# Substitutions in a minibinder against a Chryseobacterium DUF4361 domain-containing protein

An isoleucine on a strand of the target, a DUF4361 domain-containing protein from Chryseobacterium, lay at the heart of the site. The starting 82-residue minibinder paired its first strand with this residue's backbone and covered its side chain with nonpolar groups. All structures and outcomes described here were computed from models of the interface, not measured.

Target sequence: MACSCTSQKKNDAYIKEIDHQVHLLDSGTGLKKETIISGIGDGEKDRTVFTVSLIYNPGQPEYIKIEKKIDADYTYNNQFYYINQKLVKAKIDRKSNTNSETDYSVEYYLQRNTCIETINEDPEKSDCRKIKADSETALLDVFPLLPGNLK

Starting binder: EKRLFLKDPGSDVLIELDFKNKIVRVFDYYTDELLEEYEMVDYEFDENGNLYVYYYDPDLGGIDYIFIPKEAVWWFLPYILN

The predicted pose of the binder on its target:
Amino acid sequence: MACSCTSQKKNDAYIKEIDHQVHLLDSGTGLKKETIISGIGDGEKDRTVFTVSLIYNPGQPEYIKIEKKIDADYTYNNQFYYINQKLVKAKIDRKSNTNSETDYSVEYYLQRNTCIETINEDPEKSDCRKIKADSETALLDVFPLLPGNLK
Amino acid sequence: EKRLFLKDPGSDVLIELDFKNKIVRVFDYYTDELLEEYEMVDYEFDENGNLYVYYYDPDLGGIDYIFIPKEAVWWFLPYILN
Repeated sequence: MACSCTSQKKNDAYIKEIDHQVHLLDSGTGLKKETIISGIGDGEKDRTVFTVSLIYNPGQPEYIKIEKKIDADYTYNNQFYYINQKLVKAKIDRKSNTNSETDYSVEYYLQRNTCIETINEDPEKSDCRKIKADSETALLDVFPLLPGNLK
Repeated sequence: EKRLFLKDPGSDVLIELDFKNKIVRVFDYYTDELLEEYEMVDYEFDENGNLYVYYYDPDLGGIDYIFIPKEAVWWFLPYILN
């Protein structure tokens, strides 16, 4: 990770602004939350159920949060934060349901579709490209629920 | 405000379960157009813990249902219980 000192200081101001918007989406008032549950009609023995929740303040719909939860051999909670449908922050939490592997948690900050900072990065489990792809899938999962001006 | 939807794999619709107002709404998944709106007549848990959500289908002229197996019921409880 070889960043110039100038790039680092510009990134700090950007990250602070992202943290502010994340706080508003996590803890703000007047939030709308719409949840889709999938996988219920599968008759498989080890059924995978997932939910995708779209969260935003209708007064500021350009800022959205998508929370995707998957319950299988691992429980995943993926939180994606967007400005105008561009991913800016991701929080990835995995909890093993079997205690055979350790839990992990990683956070990504993104600017111009590039990871600019990672917290708790595990090289074996981190993959900025995969997280970007997962976030795009999450947008598609909630596409019909997106505010009209963002479709 | 909280809204709950179902999406079956391969389905072209979203099904909204509005337990508060007792309505089942069907939306086109791609356009979000409201296609159908049914009266949710009742819901019940069977002896094994599965959830049945009953609605009136005027095209069938009778009651139809959505089945939620007990393994998935816990996802629905926050929207049913007040």

Each variant was made from, and compared with, the baseline, meaning the best design up to that point.

## Phenylalanine in place of Asp8, aspartate in place of Pro9

Binder loop residues Asp8 and Pro9 only grazed target Gly41 and Gly39, respectively. With both substituted, the baseline was predicted to be outperformed as a binder. Phe8 rested on target Ile40, while Asp9 contacted target Gly39 and Ile40, formed a backbone hydrogen bond with the latter and made a salt bridge to target Arg47. Either nonpolar cover or charge pairing could have helped, and both substitutions were carried forward.

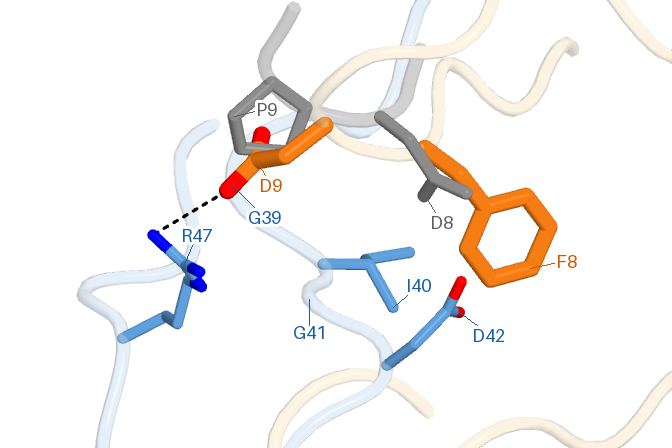
Phenylalanine and aspartate (orange) in place of binder Asp8 and Pro9 (gray), with target Gly39, Ile40, Gly41 and Arg47 (blue). Dashes in these pictures mark polar contacts in a single prediction; the description keeps to bonds found in a majority of the models.

## Phenylalanine in place of Asp32

Asp32, in a binder loop, formed a salt bridge with target Lys151. According to the model, phenylalanine likely enhanced binding greatly. The ring lay against Pro144 and Leu145 of a target helix, suggesting that burying this nonpolar patch was worth more than the ion pair. The substitution joined the baseline.

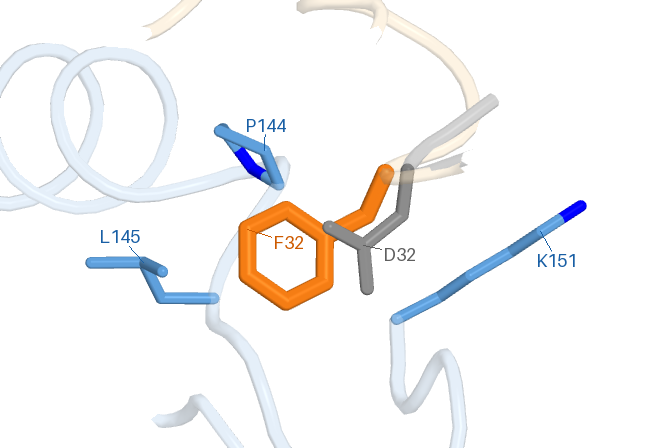
Phenylalanine in place of binder Asp32, with target Pro144, Leu145 and Lys151.

## Aspartate in place of Asn48

Binder loop residue Asn48 had no persistent target contact. Checked in silico, aspartate looked neutral and was not kept. It too made no lasting contact, which probably explained the indifference to its charge.

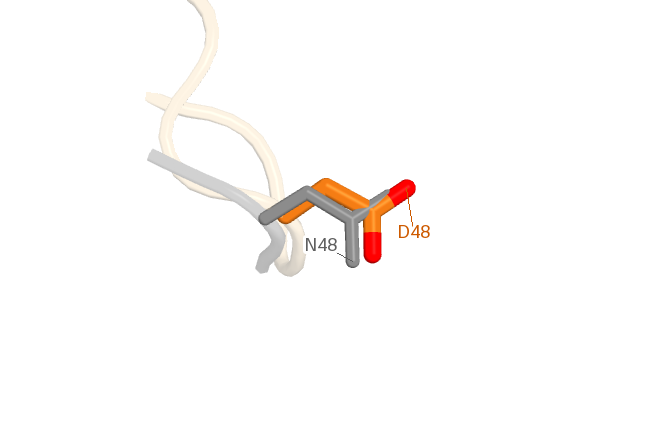
Aspartate in place of binder Asn48.

## Lysine in place of Arg3, asparagine in place of Trp74

Arg3, on the binder's first strand, lay against target Glu34 in a salt bridge, while helical Trp74 brushed target Asp71. Introduced together, the substitutions severely compromised predicted affinity and were dropped. Lys3 preserved the backbone pairing but lost the Glu34 interactions, and Asn74 found no stable partner. Arginine may suit Glu34 better, although neither change was isolated.

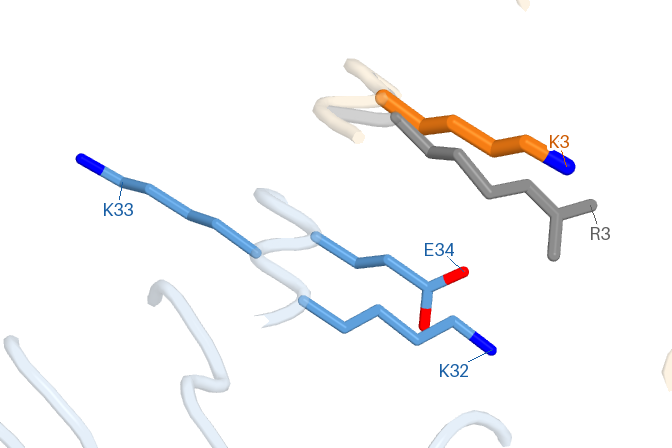
Lysine in place of binder Arg3, with target Lys32, Lys33 and Glu34.

## Lysine in place of Glu1

Binder Glu1 made backbone hydrogen bonds with target Leu31 and Lys33. With lysine there, affinity was expected to fall sharply, so glutamate stayed. Lys1 lost those bonds, plausibly because target Lys32 and Lys33 repelled it and loosened the end of the strand.

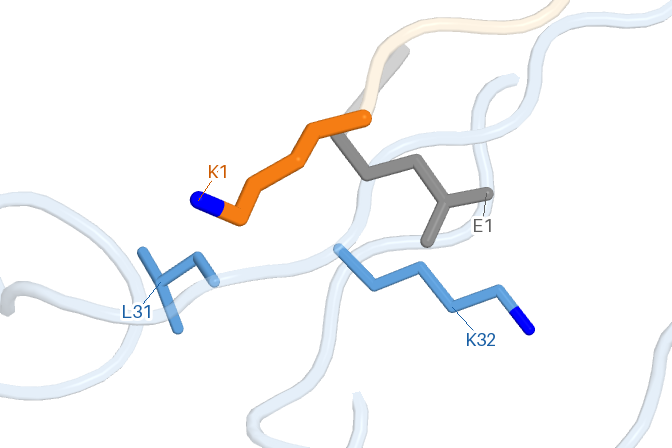
Lysine in place of binder Glu1, with target Leu31 and Lys32.

## Tyrosine in place of Phe8, phenylalanine in place of Tyr29

Binder loop residues Phe8 and Tyr29 rested on target Ile40 and Pro144, respectively. Against this variant, the baseline remained the better predicted binder. Both new rings kept their partners, while contacts elsewhere shifted in both directions. The loss could not be assigned to either the added or the removed hydroxyl.

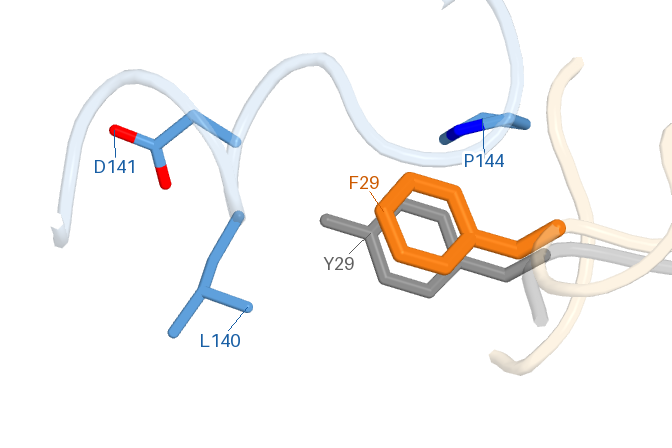
Phenylalanine in place of binder Tyr29, with target Leu140, Asp141 and Pro144.

## Serine in place of Phe8, glutamate in place of Trp75

Binder Phe8 covered target Ile40, and Trp75, on the binder helix, spanned target Ile37, Thr51, Lys69 and Asp71. The model indicated that the pair likely diminished binding, and it was set aside. Ser8 scarcely reached Ile40, while Glu75 kept Thr51 and formed a salt bridge with Lys69 but left Ile37. The ion pair apparently could not offset the combined loss of nonpolar contact.

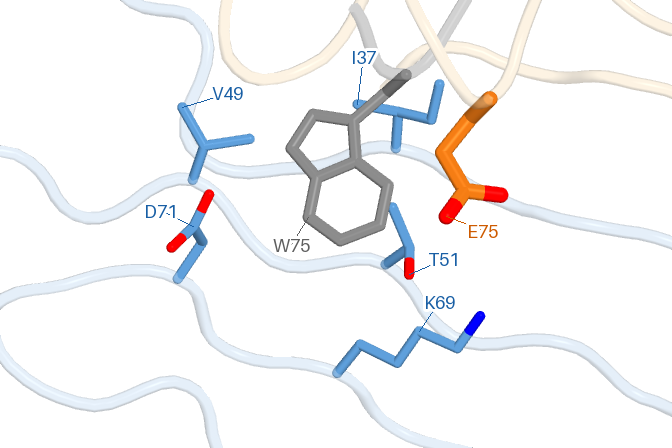
Glutamate in place of binder Trp75, with target Ile37, Val49, Thr51, Lys69 and Asp71.

## Valine in place of Trp75

Here binder Trp75, with its broad footprint on the target strands, was replaced alone. In silico, valine looked like a downgrade and was not adopted. It retained target Ile37 and Thr51 but not Lys69 or Asp71, and binder Tyr79 lost its hydrogen bond to target Thr35. The position seemed to need size as well as hydrophobicity.

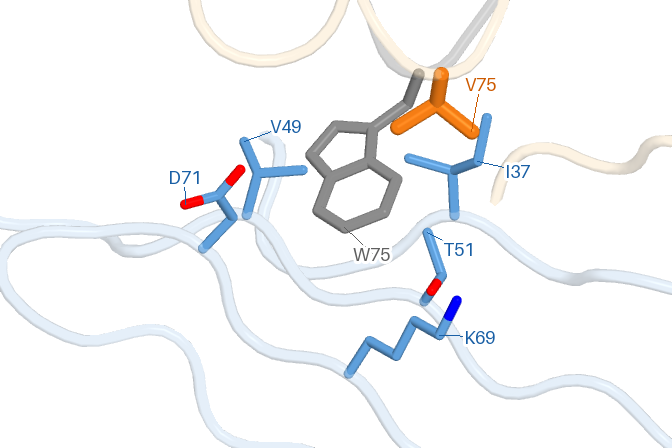
Valine in place of binder Trp75, with target Ile37, Val49, Thr51, Lys69 and Asp71.

## Histidine in place of Phe5

Phe5, on the binder's first strand, contacted target Glu34, Thr35, Ile36 and Leu145, and its backbone paired with Thr35 and Ile37. Histidine gave a much lower computed affinity and was discarded. It kept only the Ile36 contact and Ile37 bond, and binder Glu1 also came unpaired. The smaller, more polar ring probably anchored the strand poorly.

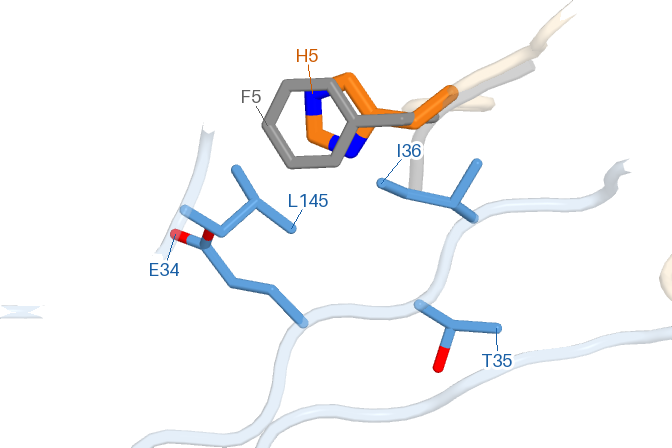
Histidine in place of binder Phe5, with target Glu34, Thr35, Ile36 and Leu145.

## Lysine in place of Phe5

Binder Phe5 bridged the target's strand at Ile36 and its helix at Leu145. With lysine instead, affinity was predicted to drop steeply, and phenylalanine was retained. Lys5 reached both residues and added a salt bridge to target Glu34, yet its backbone bond to target Thr35 and the pairing of binder Glu1 disappeared. A flexible, charged chain appeared ill suited to this largely nonpolar spot.

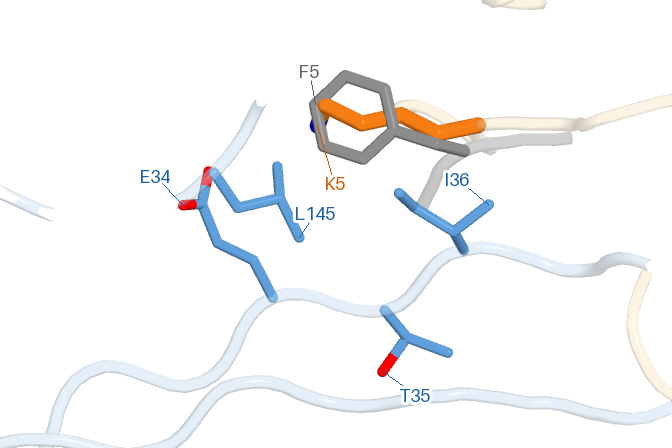
Lysine in place of binder Phe5, with target Glu34, Thr35, Ile36 and Leu145.

## Phenylalanine in place of Lys7

Lys7, on the same binder strand, bonded to target Ile37 through its backbone. The baseline was modelled as the better binder and stood. Phe7 kept the bond but gained no packing. Contacts lapsed elsewhere, including binder Phe32 against target Pro144, so the cost may have been indirect.

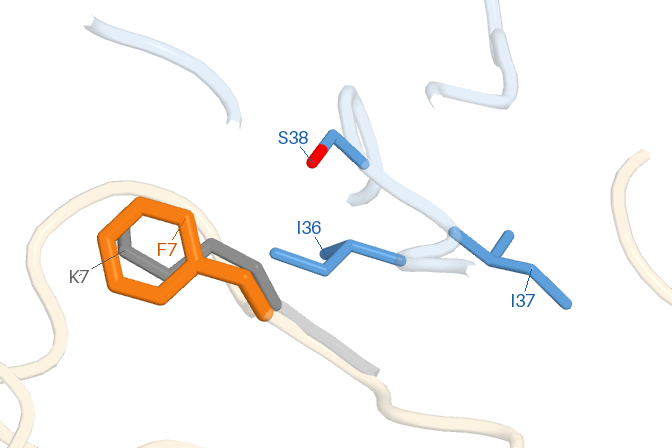
Phenylalanine in place of binder Lys7, with target Ile36, Ile37 and Ser38.

## Tyrosine in place of Phe5

The ring of binder Phe5 adjoined target Glu34, the partner of binder Arg3. By the model's account, tyrosine likely weakened binding, and it was not kept. Tyr5 preserved the backbone pairing and hydrogen-bonded to Glu34, but Arg3 lost its salt bridge. The hydroxyl may have competed for the same carboxylate.

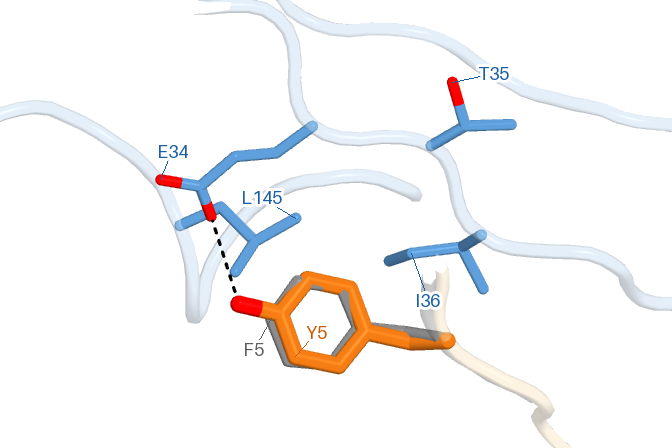
Tyrosine in place of binder Phe5, with target Glu34, Thr35, Ile36 and Leu145.

## Aspartate in place of Tyr30

Binder loop residue Tyr30 made only glancing contact with target Phe143. Evaluated computationally, aspartate made little difference, leaving the baseline unchanged. Asp30 was equally peripheral, suggesting that the ring had contributed little.

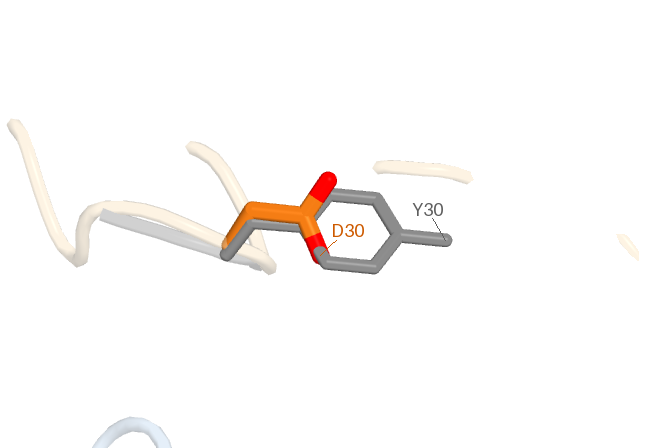
Aspartate in place of binder Tyr30.

## Valine in place of Phe76

Phe76, on the binder helix, lay against target Ile37 and Ile40. Introducing valine improved predicted affinity, and this variant became the baseline. Val76 hardly reached Ile37, while contact with Ile40 was gained by binder Asp9 and lost by binder Ala72. These contacts did not clearly explain the gain, though less bulk may have let neighbouring residues settle.

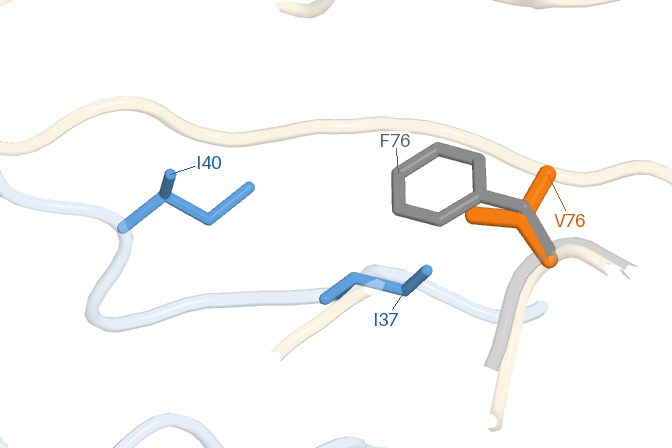
Valine in place of binder Phe76, with target Ile37 and Ile40.

## Tryptophan in place of Val76

Binder Val76 only skimmed target Ile37. For a binder carrying tryptophan, affinity was expected to fall greatly, so valine remained. Trp76 restored packing against Ile37, but the salt bridge from binder Asp9 to target Arg47 broke. The order of valine, then phenylalanine, then tryptophan was consistent with crowding.

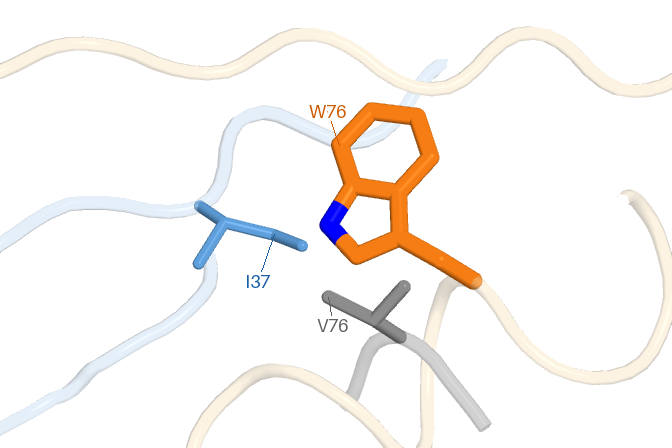
Tryptophan in place of binder Val76, with target Ile37.

## Aspartate in place of Lys2

Lys2, on the binder's first strand, lightly touched target Lys33. The aspartate variant was predicted to match the baseline and was not adopted. Asp2 lay against Lys33, but binder Glu1 lost its backbone bond to that residue, perhaps cancelling any benefit.

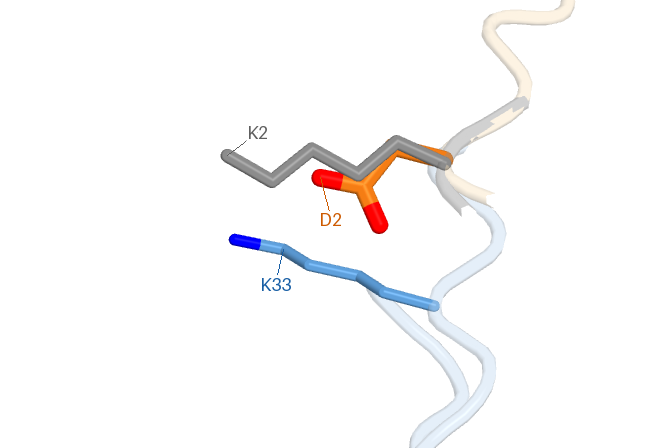
Aspartate in place of binder Lys2, with target Lys33.

## Isoleucine in place of Val24

Val24, on the binder's third strand, had no lasting target contact. In the model, isoleucine likely had no effect on binding, and valine stayed. No contacts changed, as seemed reasonable for a conservative substitution outside the interface.

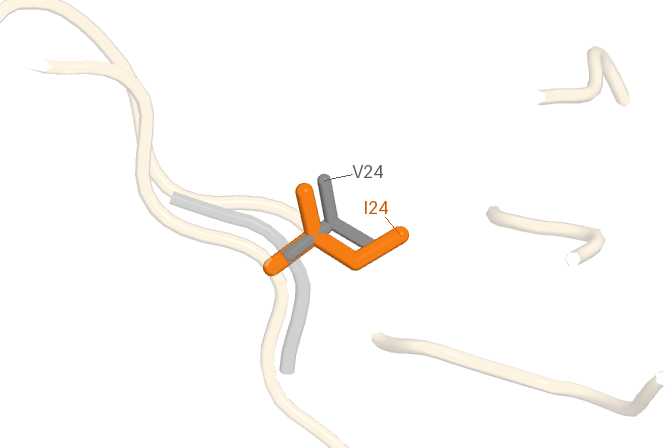
Isoleucine in place of binder Val24.

## Proline in place of Asp9, phenylalanine in place of Tyr79

Binder Asp9 engaged target Gly39, Ile40 and Arg47, while Tyr79 on the binder helix hydrogen-bonded to target Thr35. In silico, the variant looked like a poorer binder and was dropped. Pro9, lacking a charge and an amide hydrogen, kept only packing against Ile40, and Phe79, lacking the hydroxyl, lost Thr35. Either change could have been responsible.

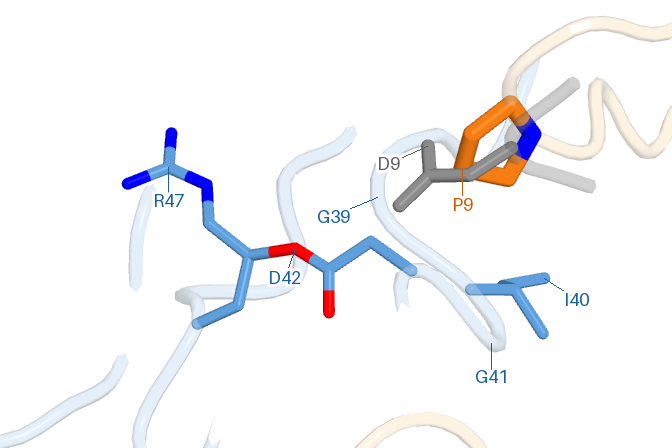
Proline in place of binder Asp9, with target Gly39, Ile40 and Arg47.

## Asparagine in place of Asp18, serine in place of Thr31

Asp18, on the binder's second strand, had no stable target partner, and binder loop residue Thr31 grazed target Lys151. Together, the substitutions conserved predicted affinity and were not carried forward. Both new residues stayed similarly uninvolved, which probably explained the tolerance.

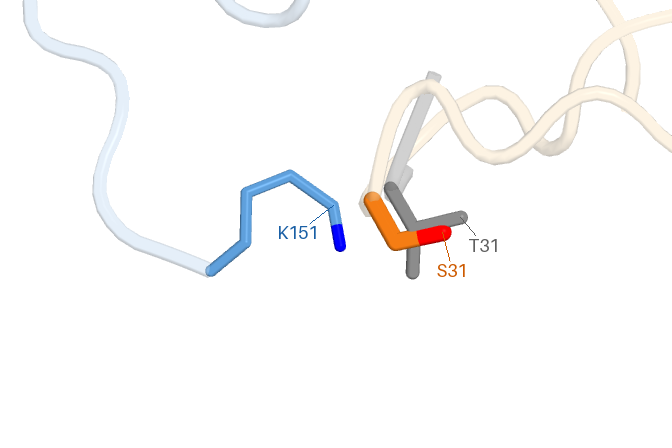
Serine in place of binder Thr31, with target Lys151.

## The final design and what the target favors

The best design carried phenylalanine in place of Asp8 and of Asp32, aspartate in place of Pro9 and valine in place of Phe76. It was predicted to bind far better than the start, with a confidently modelled interface.

Final binder: EKRLFLKFDGSDVLIELDFKNKIVRVFDYYTFELLEEYEMVDYEFDENGNLYVYYYDPDLGGIDYIFIPKEAVWWVLPYILN

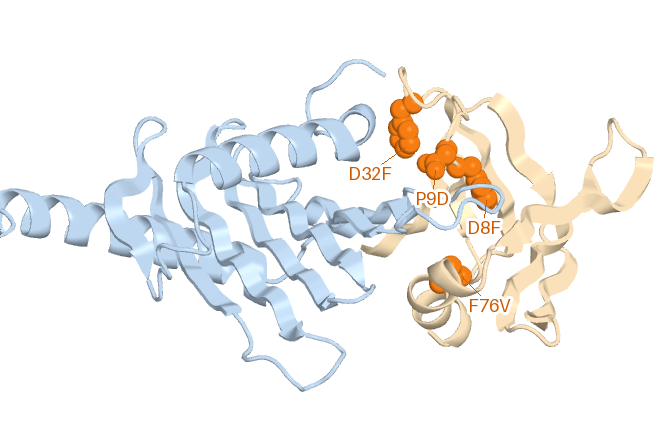
The final complex, with the target pale blue, the binder pale orange and side chains differing from the start as orange spheres.

The predictions favored a binder strand paired along target Lys33 to Ile37, anchored by phenylalanine at position 5, with glutamate at 1 and probably arginine at 3. They also favored binder Phe32 against target Pro144 and Leu145, and a broad tryptophan at binder position 75 beside a small valine at 76. Paired substitutions supported, less directly, binder Phe8 on target Ile40, binder Asp9 opposite target Arg47 and binder Tyr79 bonded to target Thr35.

Within the binder, the predictions disfavored lysine at position 1, polar or charged groups at 5, phenylalanine at 7, a small side chain at 75 and bulk at 76. The substitutions tried at positions 2, 18, 24, 30, 31 and 48 left predicted binding about the same.